Biochemist: A leucine on a target loop lies in the middle of this site, contacted by two heavy-chain loops. The target is a bacterial RNA-binding S4 domain-containing protein, and the binder is an antibody Fv, numbered sequentially along each chain.

Target: MSMPKTPHVVIISEEPIRLGQFFKLANLAQDGLDAKRVIQQGDVLVNGVLEIRRGRKLGHGDQVKLQDALYLIQLVTNGEIEKG

Starting antibody: VH: EVQLQESGPSLVKPSQTLSLTCSVTGDSVTSGAWSWIRKFPGNKLEYMGYIASSGETGYHPSLKSRISITRDTSKNQYYLQLNSVTTEDTATYYCARVIMDYWGQGTSVTVSS VL: DIVLTQSPATLSVTPGDSVSLSCRASQSIEEELHWYQQKSHESPRLLIKYTDELQSGIPSRFSGSGSGTDFTLSINSVETEDFGMYFCQQVYEMPYTFGGGTKLEIK

Backbone model:
């Protein structure tokens, strides 16, 4: 029996961020070359849709899926999570 | 080196289902995303859809009601199924990685009575 | 769907000429445009990705430029092996549509 997947929360302080920048902020790739390869070869979904653009803009509430890992973008300003 | 090879029938009758196979070597069909593209007579290219590494699919809206892209990870193959074909589906069909740096050689499909 | 309009439809040149091929999008696609070459009886070959990134193995006489809605593929000093069809493709949003093509032919 597999457990339901819970997203890894990735905190951002300003929106939007680019998908390539998300990889650096989330420590998923060590440099832009790794993020470029992963995104462009088609390993990334944004909100359930294939995304091959490193420049795709992300904001609060966006979900990034890399293979089986799911990430939720949350904007935090003044120590509070942005709502809706 | 990544190589892709299309296979399937060259002639399909109208109203039947077109089924094509893409055999992939040098890379895994579970890594990255994989596409089907077709070229009509007159040099018009159409992106038909993809299957992503997660198994999620995306289709051209005009084909969504009759297209299916699936895969068999044990054979390292992915498939195109196009239902209810007409003569307007006559084309050369290509499989390719989503970035399209590697393409199969193409397979010519004629839809005719 | 995003429509890509390529011009001219046919371009007749002599080897050694420098040429530019145009691709115009019906809406902004930022820099998300690829260029392909297809010779007779061959599969398409990726030349340029994301407007200006030269694909590995493609000669440096090929270059790309543009942004938004207007894009250009340039070939500096056309060689005999360059004749064939050229297509642009947007990868901004599904469906990833192609242009109608430009035929580059010997004068």

Structural biologist: That leucine is the target's Leu50. Every structure and outcome here is predicted, and no binding has been measured. Each design is compared with the parent sequence, the best one so far.

Biochemist: What does heavy-chain p.Ala33Ile do, in CDR-H1?

Structural biologist: Predicted affinity decreases sharply. Ala33 rests against the target's Gly42 and Leu50 and makes a backbone-to-backbone hydrogen bond with Gln41. With isoleucine, no reliable complex emerges, probably because a branched side chain cannot fit so close.

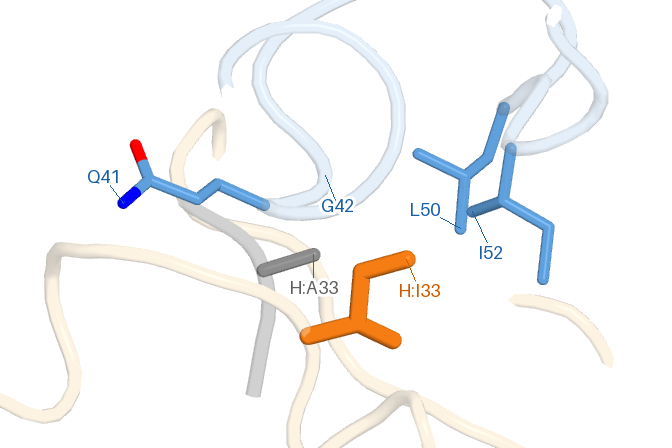
Heavy-chain p.Ala33Ile, with the old side chain gray, the new one orange, and target Gln41, Gly42, Leu50 and Ile52 blue. In every panel, a dashed line is a polar contact in that particular model; the text counts only contacts that most of the models share.

Biochemist: And next door, heavy-chain p.Gly32Asp?

Structural biologist: It ranks far lower. The glycine's backbone hydrogen-bonds to the target's Asp43, whereas the variant cannot be placed with confidence. Added bulk and repulsion between the two aspartates could both contribute.

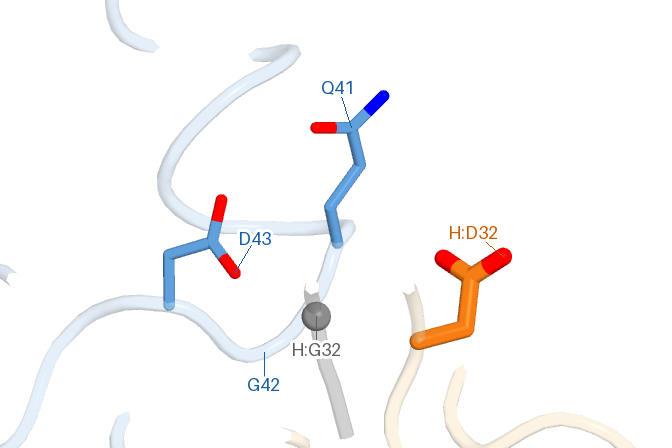
Heavy-chain p.Gly32Asp beside target Gln41, Gly42 and Asp43.

Biochemist: How about light-chain p.Tyr96Lys, in CDR-L3?

Structural biologist: The calculation strongly disfavors it. Tyr96 only grazes the target's Leu50 and Ile52, yet lysine leaves the docking uncertain. A charge likely suits these hydrophobic neighbors poorly.

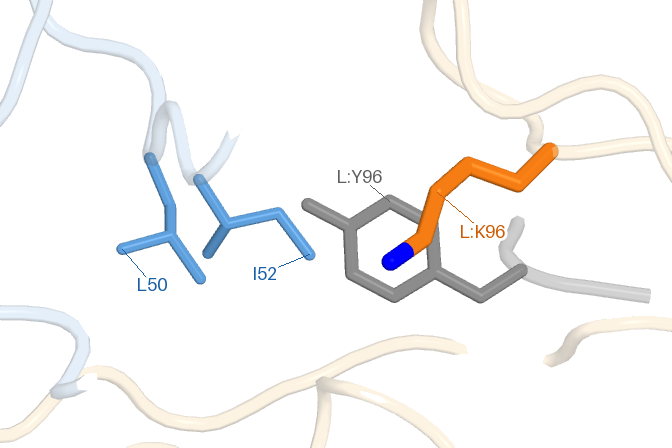
Light-chain p.Tyr96Lys near target Leu50 and Ile52.

Biochemist: What about heavy-chain p.Ser54Thr/p.Ile99Ser, in CDR-H2 and CDR-H3?

Structural biologist: The ranking hardly moves, so the parent sequence stays. Ser54 brushes the target's Leu45 and Lys65, while threonine brushes Leu45 and Gln67. Either residue at 99 just reaches the target's Gln40. Both positions look peripheral.

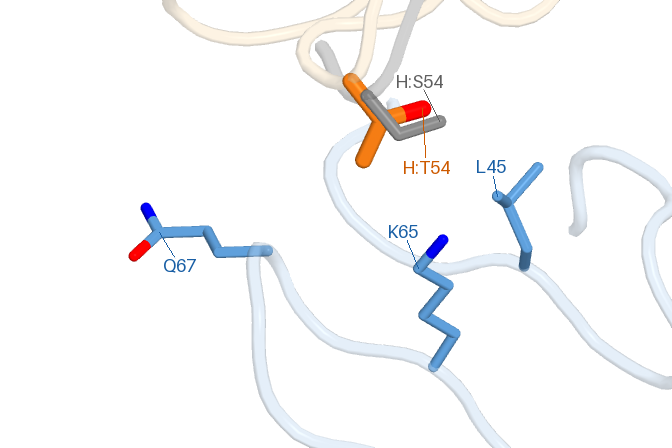
Heavy-chain p.Ser54Thr near target Leu45, Lys65 and Gln67.

Biochemist: What happens with light-chain p.Glu32Asp, in CDR-L1?

Structural biologist: Predicted affinity increases, and this becomes the parent sequence. Glutamate lies against the target's Arg53; aspartate keeps that contact and adds a salt bridge. The shorter side chain apparently puts the same charge in a better place.

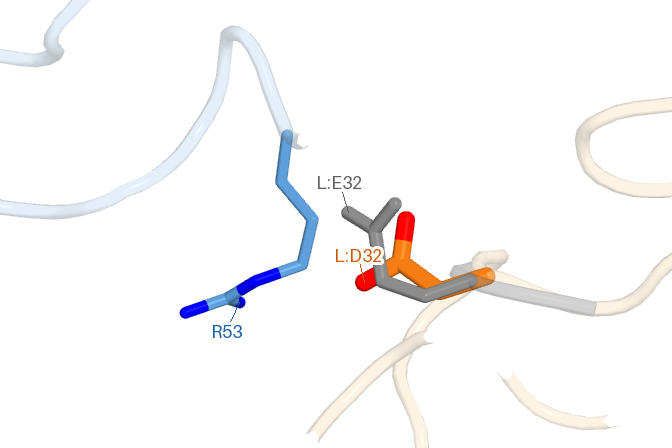
Light-chain p.Glu32Asp beside target Arg53.

Biochemist: And heavy-chain p.Ser54Asp/p.Val98Thr?

Structural biologist: That design is a poorer predicted binder. Asp54 turns a glancing contact with the target's Lys65 into a salt bridge. In CDR-H3, Thr98 keeps valine's contact with target Gln41, hydrogen-bonds to its backbone and reaches Gly42. Light-chain Lys49 also gains a hydrogen bond to Gln40. However, heavy-chain Ala33 loses Gly42, and heavy-chain Ser53 loses its hydrogen bond to Asp43. Neither swap can be blamed alone, but extra polar contacts evidently guarantee nothing.

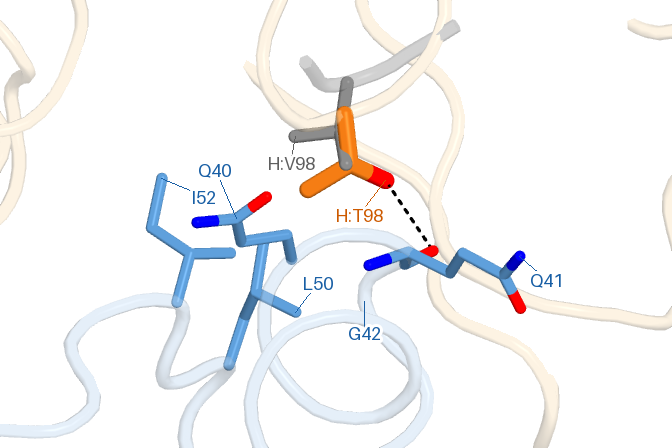
Heavy-chain p.Val98Thr among target Gln40, Gln41, Gly42, Leu50 and Ile52.

Biochemist: How does heavy-chain p.Tyr50Arg fare, in CDR-H2?

Structural biologist: It falls far below the parent sequence. Tyrosine both covers the target's Leu50 and hydrogen-bonds to its backbone. Arginine gives no dependable arrangement, presumably because a flexible, charged chain cannot do both jobs.

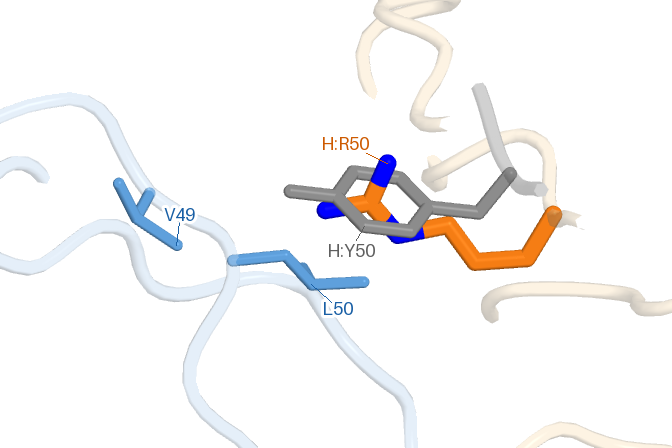
Heavy-chain p.Tyr50Arg beside target Val49 and Leu50.

Biochemist: In the same loop, heavy-chain p.Glu56Leu?

Structural biologist: Predicted affinity drops steeply. Leucine sits against the target's Leu45 just as glutamate does, but two heavy-chain hydrogen bonds disappear: Tyr50 to the Leu50 backbone, and Ser53 to Asp43. Glutamate may help position the loop, which a hydrophobic match alone does not achieve.

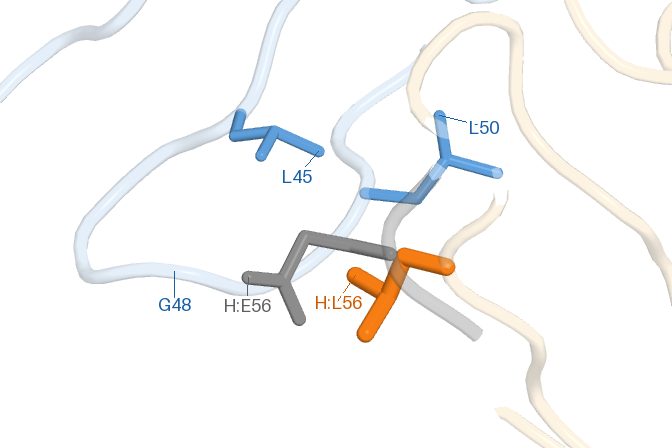
Heavy-chain p.Glu56Leu near target Leu45, Gly48 and Leu50.

Biochemist: What of light-chain p.Tyr50Asn, in CDR-L2?

Structural biologist: It ranks lower. This tyrosine leans on the target's Gln40 and hydrogen-bonds to the Ile52 backbone. Asparagine, probably too short, only skims Gln40. A new hydrogen bond from light-chain Lys49 to Gln40 does not compensate.

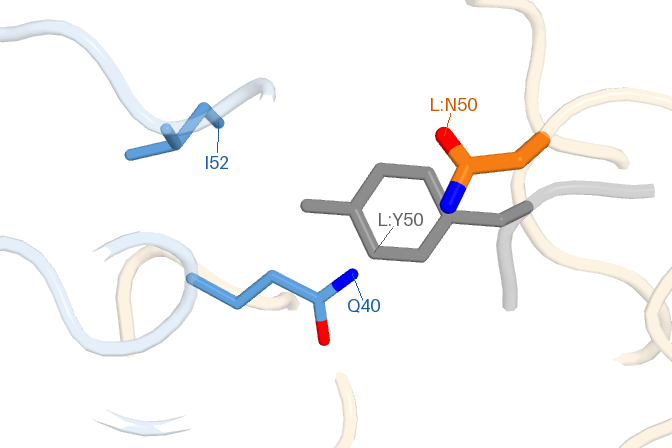
Light-chain p.Tyr50Asn near target Gln40 and Ile52.

Biochemist: And heavy-chain p.Gly32Leu?

Structural biologist: This is a much poorer predicted binder. Where glycine offers its backbone to the target's Asp43, leucine yields no trustworthy complex. Since charged and uncharged replacements both fare badly, the likely constraint is space, or a backbone shape that suits glycine.

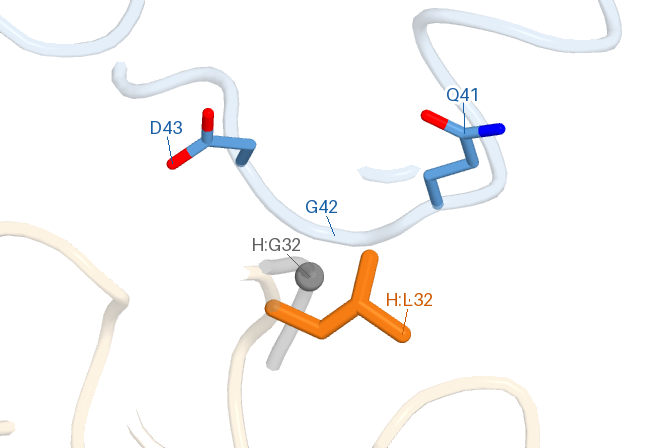
Heavy-chain p.Gly32Leu beside target Gln41, Gly42 and Asp43.

Biochemist: What does heavy-chain p.Ser54Ala do by itself?

Structural biologist: Predicted affinity is essentially unchanged, and the swap is not kept. Alanine retains only serine's faint contact with the target's Lys65. Heavy-chain Ser53 loses its hydrogen bond to Asp43, suggesting that this bond alone matters little.

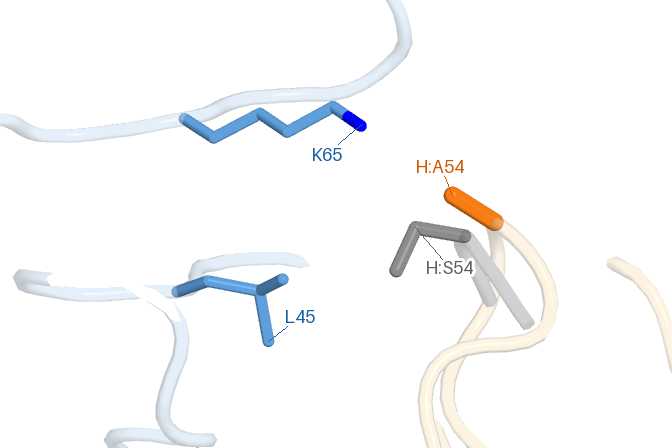
Heavy-chain p.Ser54Ala near target Leu45 and Lys65.

Biochemist: And light-chain p.Tyr50Met?

Structural biologist: The calculation disfavors it. Tyrosine's contacts with the target's Gln40 and Ile52 vanish, and methionine makes no lasting ones. Together with asparagine, this suggests that neither polarity nor hydrophobic length replaces a rigid ring carrying a hydroxyl.

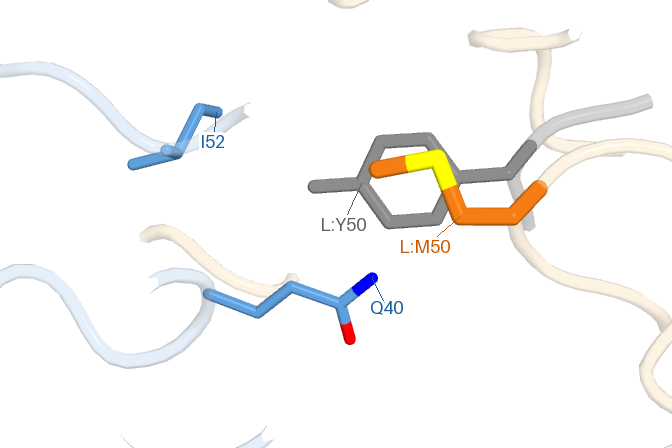
Light-chain p.Tyr50Met near target Gln40 and Ile52.

Biochemist: How about light-chain p.Tyr96Trp?

Structural biologist: It is a better predicted binder and becomes the parent sequence. In the preceding parent, Tyr96 rests on the target's Ile52, and tryptophan does likewise. Salt bridges appear elsewhere, from heavy-chain Glu56 to target Lys65 and from light-chain Glu30 to target Lys57. The larger ring may subtly reseat the antibody, though its own contacts do not explain the gain.

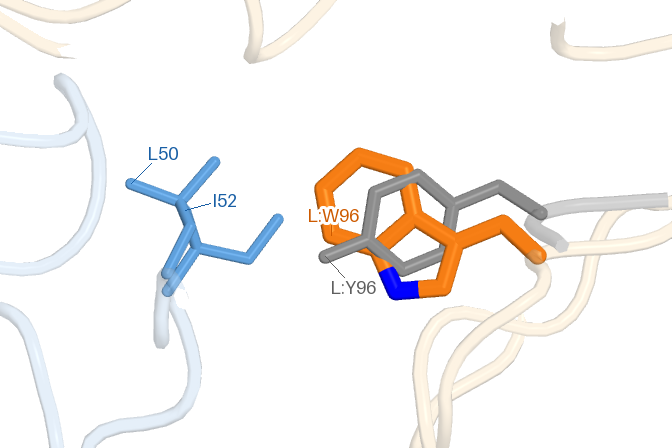
Light-chain p.Tyr96Trp beside target Leu50 and Ile52.

Biochemist: What comes of heavy-chain p.Ser54Gly/p.Ile99Pro?

Structural biologist: The pair ranks higher, and both swaps enter the parent sequence. Glycine gives up serine's slight contact with the target's Leu45, while proline, like isoleucine, grazes Gln40 and Ile52. Light-chain Trp96 now also lies against Leu50. On the heavy chain, Ala33 loses its backbone hydrogen bond with Gln41, Val98 leaves Gln41, and Ser53 releases Asp43. Altered loop shapes may favor the hydrophobic contacts, but neither swap can be credited separately.

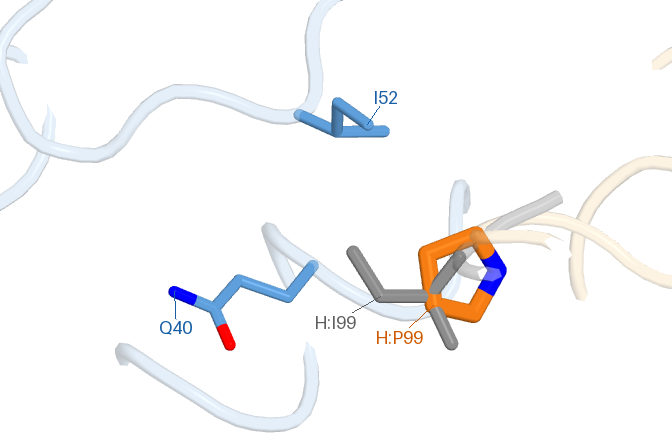
Heavy-chain p.Ile99Pro near target Gln40 and Ile52.

Biochemist: And heavy-chain p.Val29Ile, in CDR-H1?

Structural biologist: It ranks about level, so the parent sequence stands. Neither side chain makes sustained contact with the target.

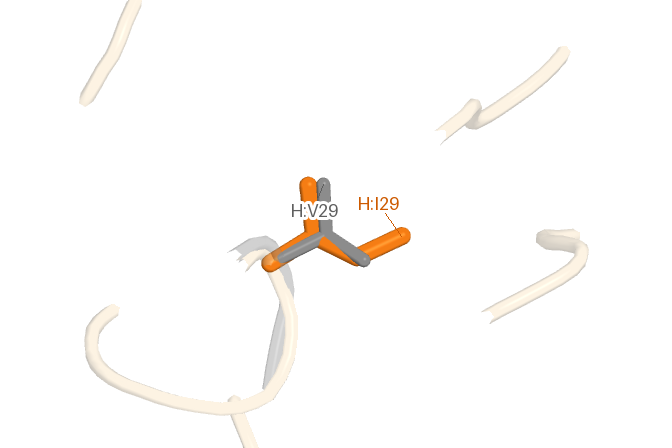
Heavy-chain p.Val29Ile, with no target residue close enough to draw.

Biochemist: Which design is best overall?

Structural biologist: The one carrying light-chain p.Glu32Asp/p.Tyr96Trp and heavy-chain p.Ser54Gly/p.Ile99Pro. It ranks far above the start, with a confidently predicted interface.

Final antibody: VH: EVQLQESGPSLVKPSQTLSLTCSVTGDSVTSGAWSWIRKFPGNKLEYMGYIASGGETGYHPSLKSRISITRDTSKNQYYLQLNSVTTEDTATYYCARVPMDYWGQGTSVTVSS VL: DIVLTQSPATLSVTPGDSVSLSCRASQSIEEDLHWYQQKSHESPRLLIKYTDELQSGIPSRFSGSGSGTDFTLSINSVETEDFGMYFCQQVYEMPWTFGGGTKLEIK

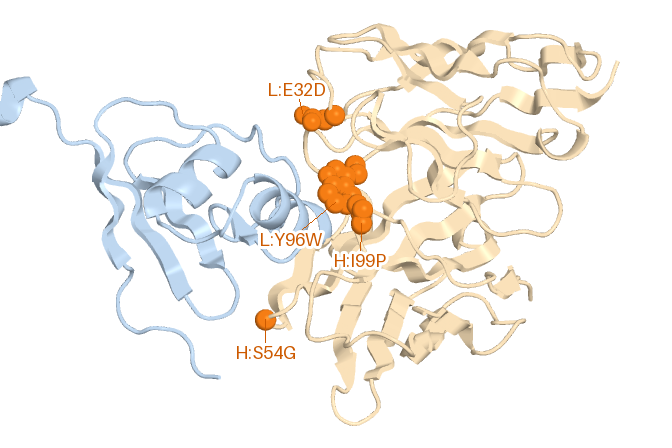
The final complex, with the target pale blue, the antibody pale orange, and side chains that differ from the start as orange spheres.

Biochemist: So what does this target want from a binder?

Structural biologist: The predictions favor hydrophobic cover for the target's Leu50 and Ile52, supplied by heavy-chain Ala33 and Val98 and light-chain Val91, Met94 and Trp96. They favor tyrosine at position 50 of both chains, each hydrogen-bonding to that loop's backbone. Acidic residues meet the surrounding positive charges: light-chain Asp32 pairs with target Arg53, light-chain Glu53 with Lys36, and heavy-chain Glu56 with Lys65. Heavy-chain 54 and 99 are more permissive, with glycine and proline favored together.

The calculations argue against enlarging heavy-chain Gly32 or Ala33, replacing either Tyr50, exchanging heavy-chain Glu56 for leucine, or putting a positive charge against the target's Leu50 and Ile52.